Q: The target is RelE, the toxin of a bacterial toxin-antitoxin module, and the binder is a nanobody.

Target sequence: MSRRIVFRPEAEDDVLEVRQWYESRRAGLGNEFGQAVDALMTRIGANPFLFQRVHLETRRAVLSDFPYAIYFRPTDDEIVVLAVHGRQDPSRWRTRA

Starting nanobody: QVQLVESGGGLVQAGGSLRLSCAASGSIFSDYHFGWYRQAPGKQRELVAVITVGGRTLYADSVEGRSTISSDNAKNTVYLQLSSLKPEDTAVYYCNADLVDATDDEEDYDYWGQGTQVTVSS

Here is the predicted structure of the unmutated complex.
Amino acid sequence: MSRRIVFRPEAEDDVLEVRQWYESRRAGLGNEFGQAVDALMTRIGANPFLFQRVHLETRRAVLSDFPYAIYFRPTDDEIVVLAVHGRQDPSRWRTRA
Amino acid sequence: QVQLVESGGGLVQAGGSLRLSCAASGSIFSDYHFGWYRQAPGKQRELVAVITVGGRTLYADSVEGRSTISSDNAKNTVYLQLSSLKPEDTAVYYCNADLVDATDDEEDYDYWGQGTQVTVSS
């Protein structure tokens, strides 16, 4: 692979928070979310420039199976994952954190 | 490129039910996640429900157990069924469409309707 994938700590926290919320709804659903993130990161790694730029050099890739998107910035050497947020971010897990 | 028109709002008694509709046009319906949001006077717009292209749903705590989001691809329409309505549900309800595979060729990636008023009397 030509670019390594790097998650910022806040983006790691985003994924963990959403995984935990889905797992509380149904056993195994948090793992399904994690797998969806991994699959989309594979697509981003293959060609990060296919995804729409939404602010400066930050690009957005939408998960097809979950109402969340991955926000990332490609550089020469890296794909930096900045956030994993839902536009329809459920207030439930944010208020329980 | 999608245009969204909400309907089905109105005045309803507490404990009643209402079905909101969102007609989508101008683009391929199956390319979008759809959602319903609401905004009460003086408050920020908040999530009510989302349905993904694959049919997975997500509900805000405030409406979970008394709401159902659904879609009808043949009619290009998204529905929000609300039951056991409370005065706190009074708001303008907005339909939203979020383009899943947006590229730099798109002018925008999320679209909003003009809203429909729901008023729940006690």
């Amino acid at each position: 692979m030509s670019r390594r994938i790097v998650f910022r700590p806040e983006a790691e926290d985003d994924v963990l928070e959403v995984r935990q919320w889905y797992e509380s709804r149904r056993a195994g659903l948090g793992n399904e979310f994690g797998q969806a993130v991994d699959a989309l990161m594979t697509r981003i790694g293959a060609n990060p420039f296919l995804f729409q730029r939404v602010h400066l050099e930050t690009r957005r890739a939408v998960l097809s199976d979950f109402p969340y998107a991955i926000y990332f910035r490609p550089t020469d050497d890296e794909i930096v994952v900045l956030a994993v947020h839902g536009r329809q971010d459920p207030s439930r897990w944010r208020t329980r954190a | 490129q999608v245009q969204l028109v909400e309907s089905g709002g109105g005045l309803v008694q507490a404990g009643g039910s209402l079905r909101l509709s969102c007609a989508a046009s101008g683009s391929i319906f199956s390319d979008y996640h759809f959602g319903w949001y609401r905004q009460a006077p003086g408050k920020q717009r908040e999530l009510v429900a989302v349905i993904t292209v694959g049919g997975r749903t997500l509900y805000a705590d405030s409406v979970e157990g008394r709401s159902t989001i659904s879609s009808d691809n043949a009619k290009n329409t998204v529905y929000l069924q609300l039951s056991s309505l409370k005065p706190e549900d009074t708001a303008v309800y907005y339909c939203n469409a979020d383009l899943v595979d947006a590229t730099d060729d798109e002018e925008d990636y999320d679209y909003w309707g003009q809203g429909t008023q729901v008023t729940v009397s006690s």

Where do they meet?

A: The site spans the target's loop around Q52, the strand carrying R59 and R60, the loop from S64 to P67, R87 and nearby helices. It is rich in arginine. Numbering runs sequentially along each chain, with no antibody scheme. All structures and outcomes here are model predictions, and experiments might disagree.

Q: The first step is L58Y in CDR2, where the leucine rests against target W21 and P67. What is the expected binding outcome?

A: Probably unchanged binding, so leucine stays. The tyrosine meets target Y22, F66 and P67 and hydrogen-bonds to the D65 backbone. Binder R56 loses its own contacts with that backbone and F66, so gains and losses may cancel.

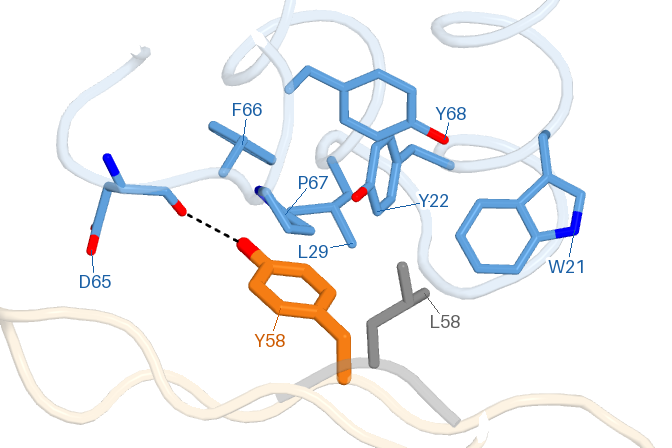
L58Y near target W21, Y22, D65, F66 and P67, with the old side chain gray, the new one orange and target residues blue. Dashes in these pictures mark polar contacts in a single prediction; only those that persist from model to model count as bonds in the text.

Q: R56, also in CDR2, forms a salt bridge with target E32, bonds to the D65 backbone and lies against F66, though close to positive R26. Is the binder predicted to bind better with R56P?

A: No, worse. No reliable pose emerges. Proline cannot supply arginine's charge or hydrogen bonds, and it may also constrain the loop.

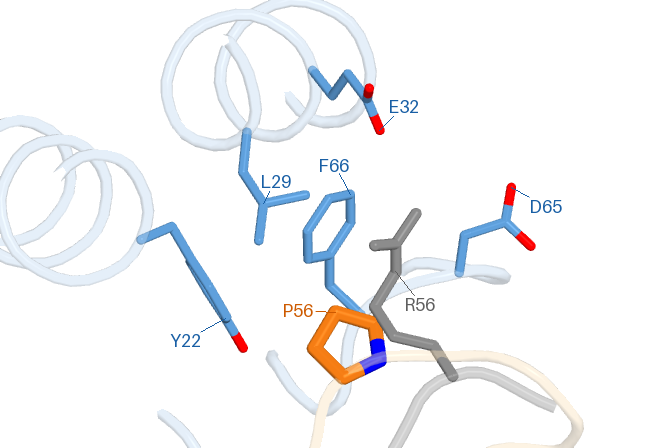
R56P with target E32, D65 and F66.

Q: In CDR3, E106 hydrogen-bonds through its backbone to target Q52. Does E106D weaken or strengthen the modelled association?

A: It strengthens it, and D106 enters the working design. The backbone bond remains, and binder Y37 gains a hydrogen bond to target R87. A shorter acid may seat the loop better, though the local contacts show no difference.

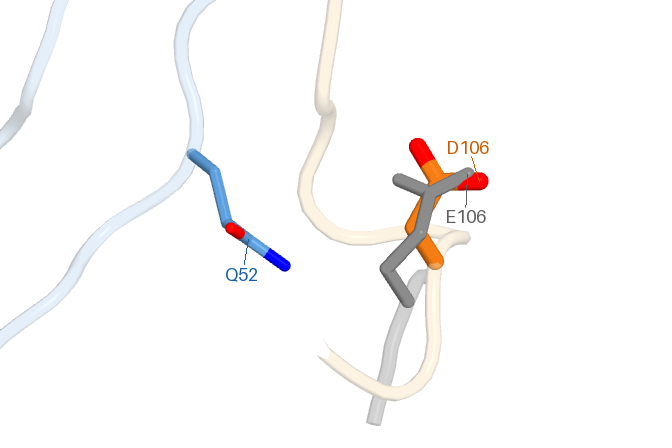
E106D beside target Q52.

Q: What is the expected outcome of R56V, replacing the arginine that reaches target E32, D65 and F66?

A: Probably diminished binding. Valine only grazes D65 and F66. Binder T52 gains contact with D65, but that apparently cannot replace the salt bridge and hydrogen bond.

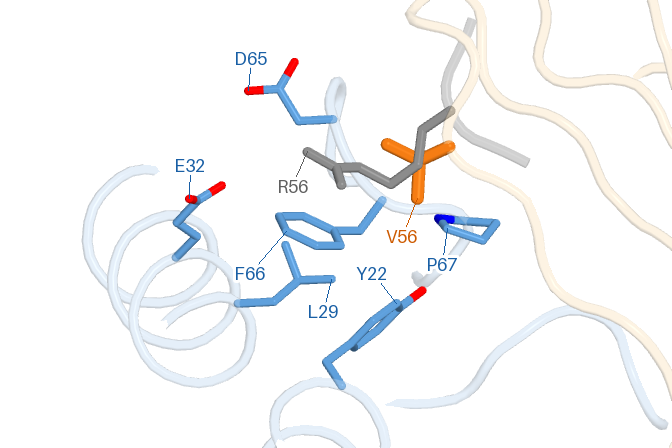
R56V with target E32, D65 and F66.

Q: Y109 in CDR3 lies against target Q52, V54 and R60. Is predicted binding better with Y109K?

A: No, worse. Lysine just brushes Q52, and binder L58, V100 and T103 lose contacts too. The broad ring probably supports this patch in a way that a flexible, positive chain near R60 cannot.

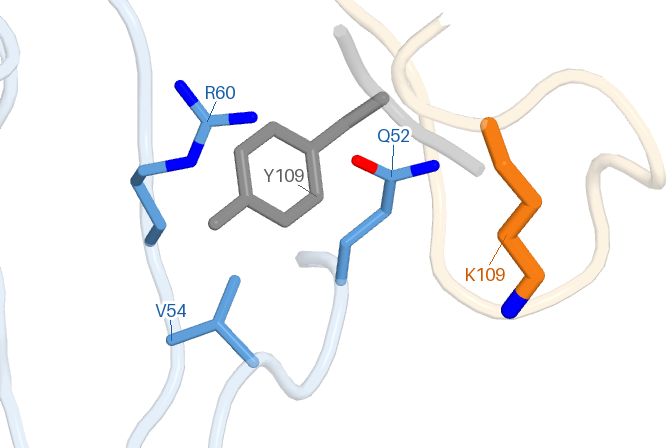
Y109K with target Q52, V54 and R60.

Q: T103 in CDR3 makes a backbone hydrogen bond to target Q52. Does T103V weaken or strengthen the computed association?

A: It weakens it. Valine hardly reaches target L50 and Q52, and the backbone bond passes to binder D104. Farther away, binder D98 loses its salt bridge to target R87. Since valine resembles threonine in shape, the hydroxyl may help set the loop's conformation.

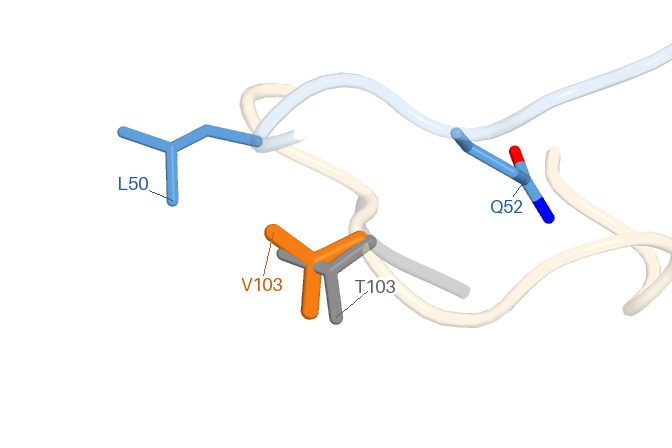
T103V with target L50 and Q52.

Q: And the expected outcome of T103F, at that same threonine bonded to target Q52?

A: Probably diminished binding. The ring settles against target L50 and F51, but the Q52 bond again moves to binder D104, which loses its bond to the target's R53 backbone. New hydrophobic contact seems not to repay a rearranged loop.

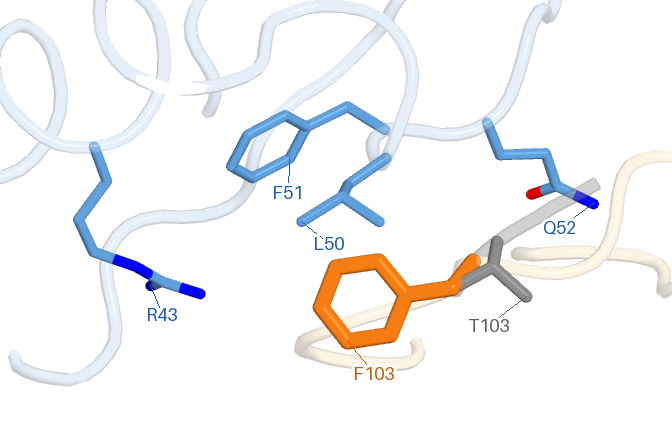
T103F with target L50, F51 and Q52.

Q: G54 in CDR2 makes only slight contact with target S64. Is the binder predicted to bind better with G54A?

A: Yes, better, and A54 is carried forward. Alanine rests against target D65, as do binder T52 and R56, and R56 gains a salt bridge to it. The methyl probably fills a small gap and may steady the loop.

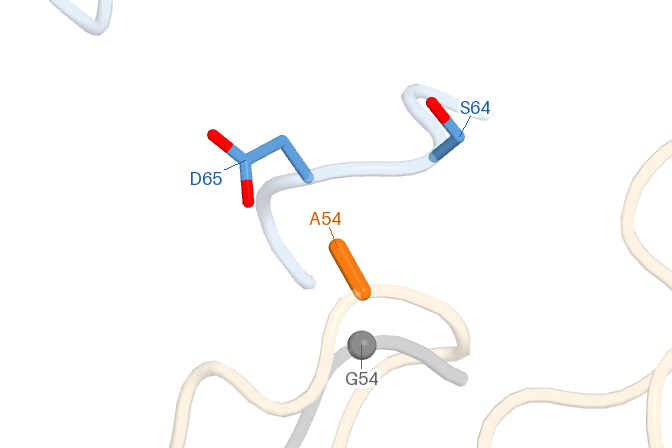
G54A with target S64 and D65.

Q: N96 in CDR3 hydrogen-bonds to target R87. Does N96R weaken or strengthen the modelled association?

A: It does neither, so asparagine stays. The arginine contacts target P90 but sits near positive R60. Binder R45 gains a salt bridge to target D89, while binder Y37 loses its bonds to R87. These changes plausibly offset each other.

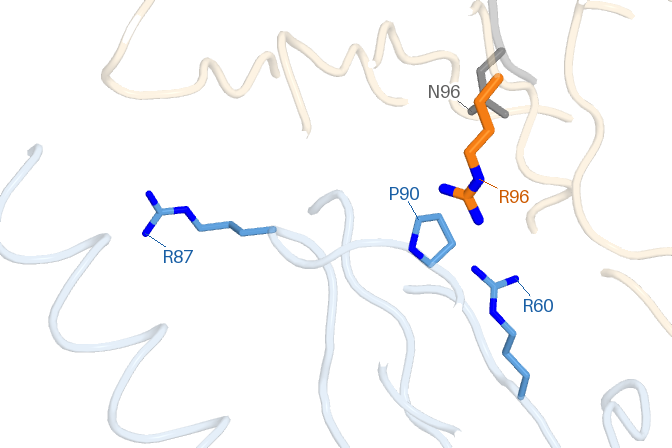
N96R with target R60, R87 and P90.

Q: D104 in CDR3 bonds to the target's R53 backbone and pairs with R59. What is the expected outcome of D104Y?

A: Probably greatly diminished binding, and the complex cannot be placed with confidence. A compact acid suits this positive patch, whereas tyrosine removes the charge and may crowd it.

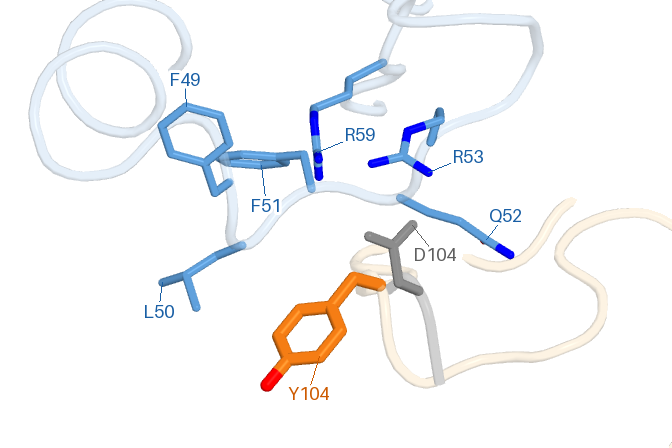
D104Y with target Q52, R53 and R59.

Q: T52 in CDR2 nestles against target D65, F66 and P67. Is predicted binding better with T52Y?

A: No, far worse. The binding arrangement becomes uncertain. Threonine already sits close against that loop, so there is probably no room for a ring.

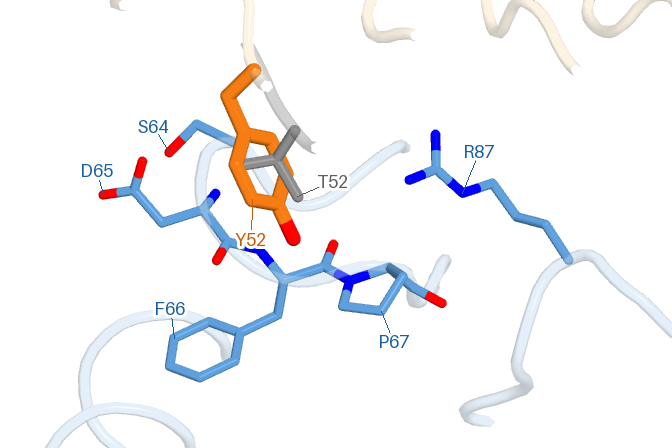
T52Y with target D65, F66 and P67.

Q: Back at T103, with its backbone bond to target Q52, does T103Q weaken or strengthen the computed association?

A: It weakens it sharply. Glutamine only skims target L50 and Q52, and the bond shifts to binder D104 as it does with valine and phenylalanine. Polarity alone seems insufficient; the loop may need threonine's short branch and hydroxyl together.

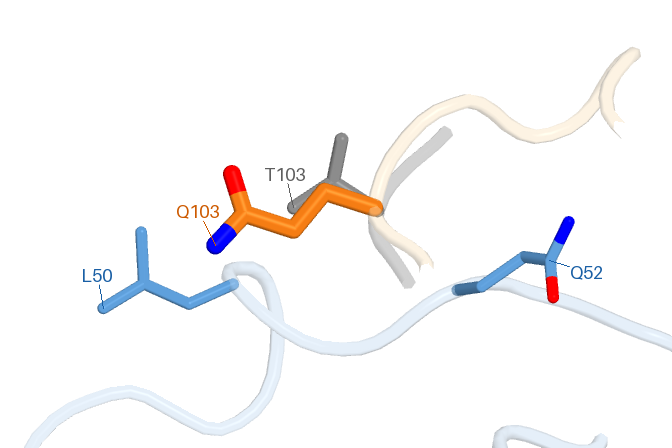
T103Q with target L50 and Q52.

Q: D106 also bonds through its backbone to target Q52. What is the expected outcome of D106Y?

A: Probably much diminished binding. That bond survives, but binder Y37 and N96 lose hydrogen bonds to target R87. Aspartate, glutamate and tyrosine all make the same local contact, so size and charge may act indirectly, through loop shape or attraction to the basic surface.

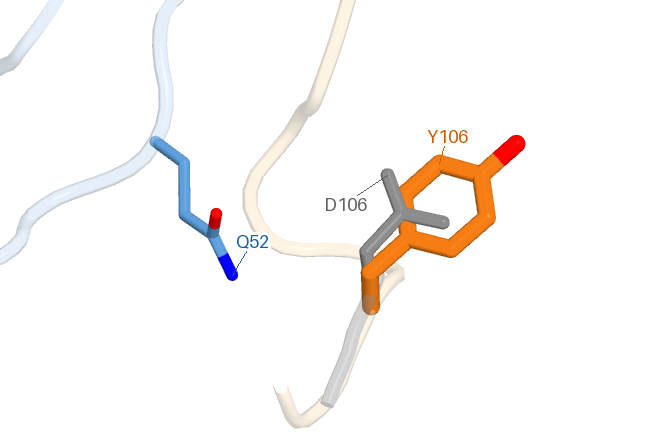
D106Y beside target Q52.

Q: V53 in CDR2 leans on target S64. Is the binder predicted to bind better with V53S?

A: No, far worse. Serine keeps little of that contact, and binder Y37 and L47 lose their hold on target R87 and Q88. Valine's bulk may help position the whole binder.

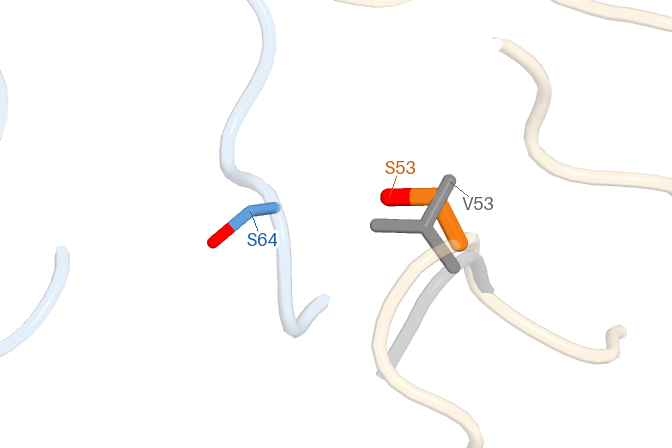
V53S beside target S64.

Q: L99 in CDR3 lightly brushes target R60 and V62. Does L99F weaken or strengthen the modelled association?

A: It weakens it greatly. Phenylalanine retains only faint contact with V62. The contacts do not explain so large a loss; perhaps leucine supports the loop's own fold.

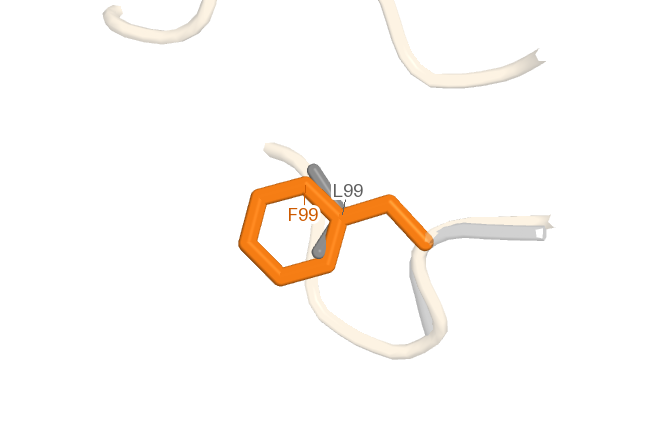
The L99F swap, with no target residue close enough to be drawn.

Q: In the working design, R56 pairs with target E32 and D65, bonds to the D65 backbone and touches F66. What is the expected outcome of R56Y?

A: Probably greatly diminished binding. Tyrosine merely lies against D65. Its length and hydroxyl apparently cannot stand in for a positive charge between these acids.

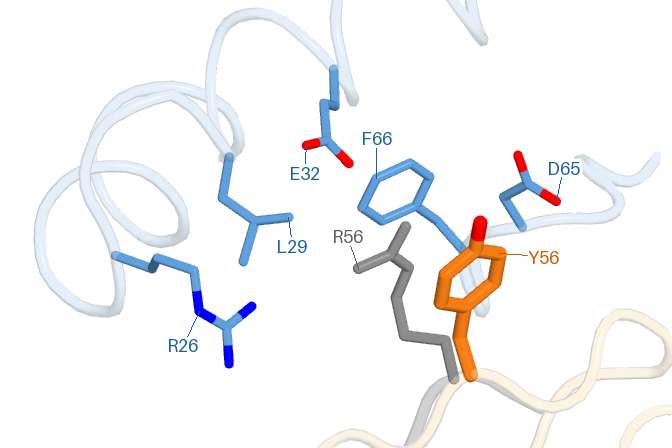
R56Y with target E32, D65 and F66.

Q: Returning to T52, against target D65, F66 and P67, is predicted binding better with T52S?

A: No, far worse. Serine adds a hydrogen bond to the D65 backbone but leaves F66 and P67, and binder R56 loses its D65 salt bridge. Together with the tyrosine result, this suggests a closely fitted space that needs threonine's methyl.

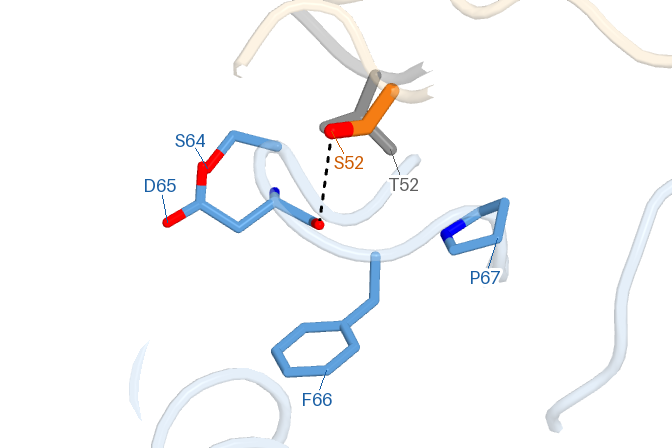
T52S with target D65, F66 and P67.

Q: Does R56I, replacing the arginine between target E32 and D65, weaken or strengthen the computed association?

A: It weakens it markedly. Isoleucine contacts only D65, and binder V53 and V100 slip away from target S64. Every replacement tried here is uncharged, which points to arginine's charge and reach being worth its proximity to target R26.

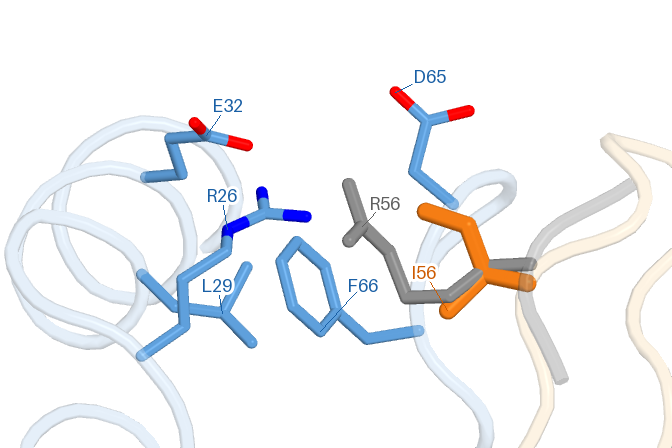
R56I with target R26, E32, D65 and F66.

Q: V50 in CDR2 touches target P67 and R87. What is the expected outcome of V50Y?

A: Probably improved binding, and Y50 is kept. Tyrosine gives up P67 but both lies against R87 and hydrogen-bonds to it. Binder Y37 loses one bond to R87, keeping the backbone one, and binder L58 trades target W21 for Q88. A ring with a hydroxyl likely suits the arginine's flat, polar end.

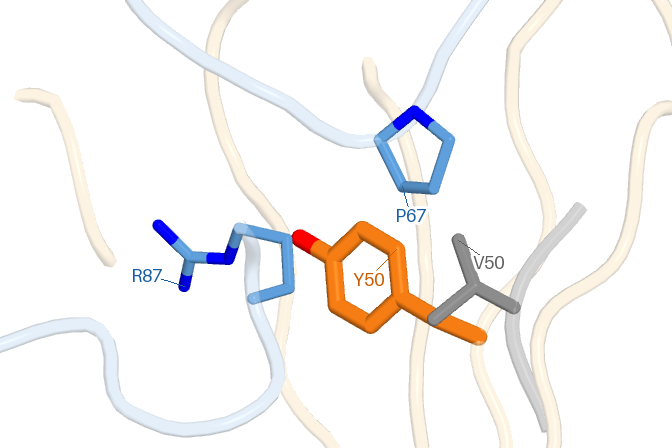
V50Y with target P67 and R87.

Q: Which design is best overall?

A: The one carrying E106D, G54A and V50Y. It is predicted to bind far better than the start, with a confidently modelled interface.

Final sequence: QVQLVESGGGLVQAGGSLRLSCAASGSIFSDYHFGWYRQAPGKQRELVAYITVAGRTLYADSVEGRSTISSDNAKNTVYLQLSSLKPEDTAVYYCNADLVDATDDDEDYDYWGQGTQVTVSS

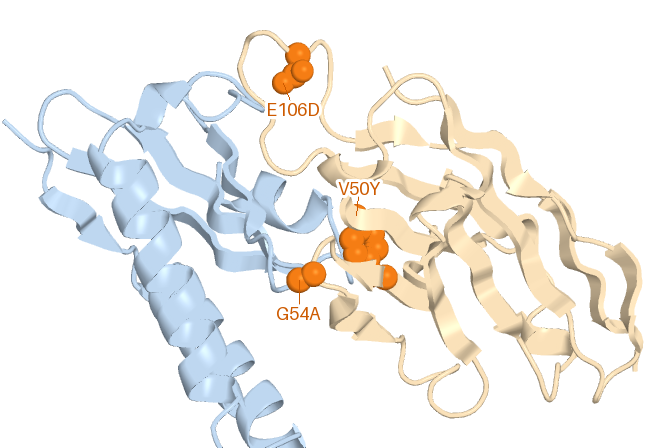
The whole final complex, with the target pale blue, the binder pale orange and side chains that differ from the start as orange spheres.

Q: What does this target want from a binder?

A: The predictions favor acids facing its arginines: binder D104 at target R59, D98 at R60 and R87, D101 at R43, D110 at R87 and E64 at R25, although only D104 among these is tested by a swap. Binder R56 supplies the opposite charge for target E32.

Against the target's S64 to P67 loop, they favor compact side chains at binder T52, V53 and A54. Tyrosine suits binder position 50, against target R87, and position 109, against Q52, V54 and R60. Within CDR3, they favor L99, T103 and a short acid at 106, probably to hold the backbone along target Q52.

They argue against removing the charge at binder positions 56 or 104, trimming 52 or 53 to serine, putting lysine at 109, or placing aromatic rings at 52, 99, 103, 104 or 106. An added contact appears to help only when the rest of the interface stays well seated.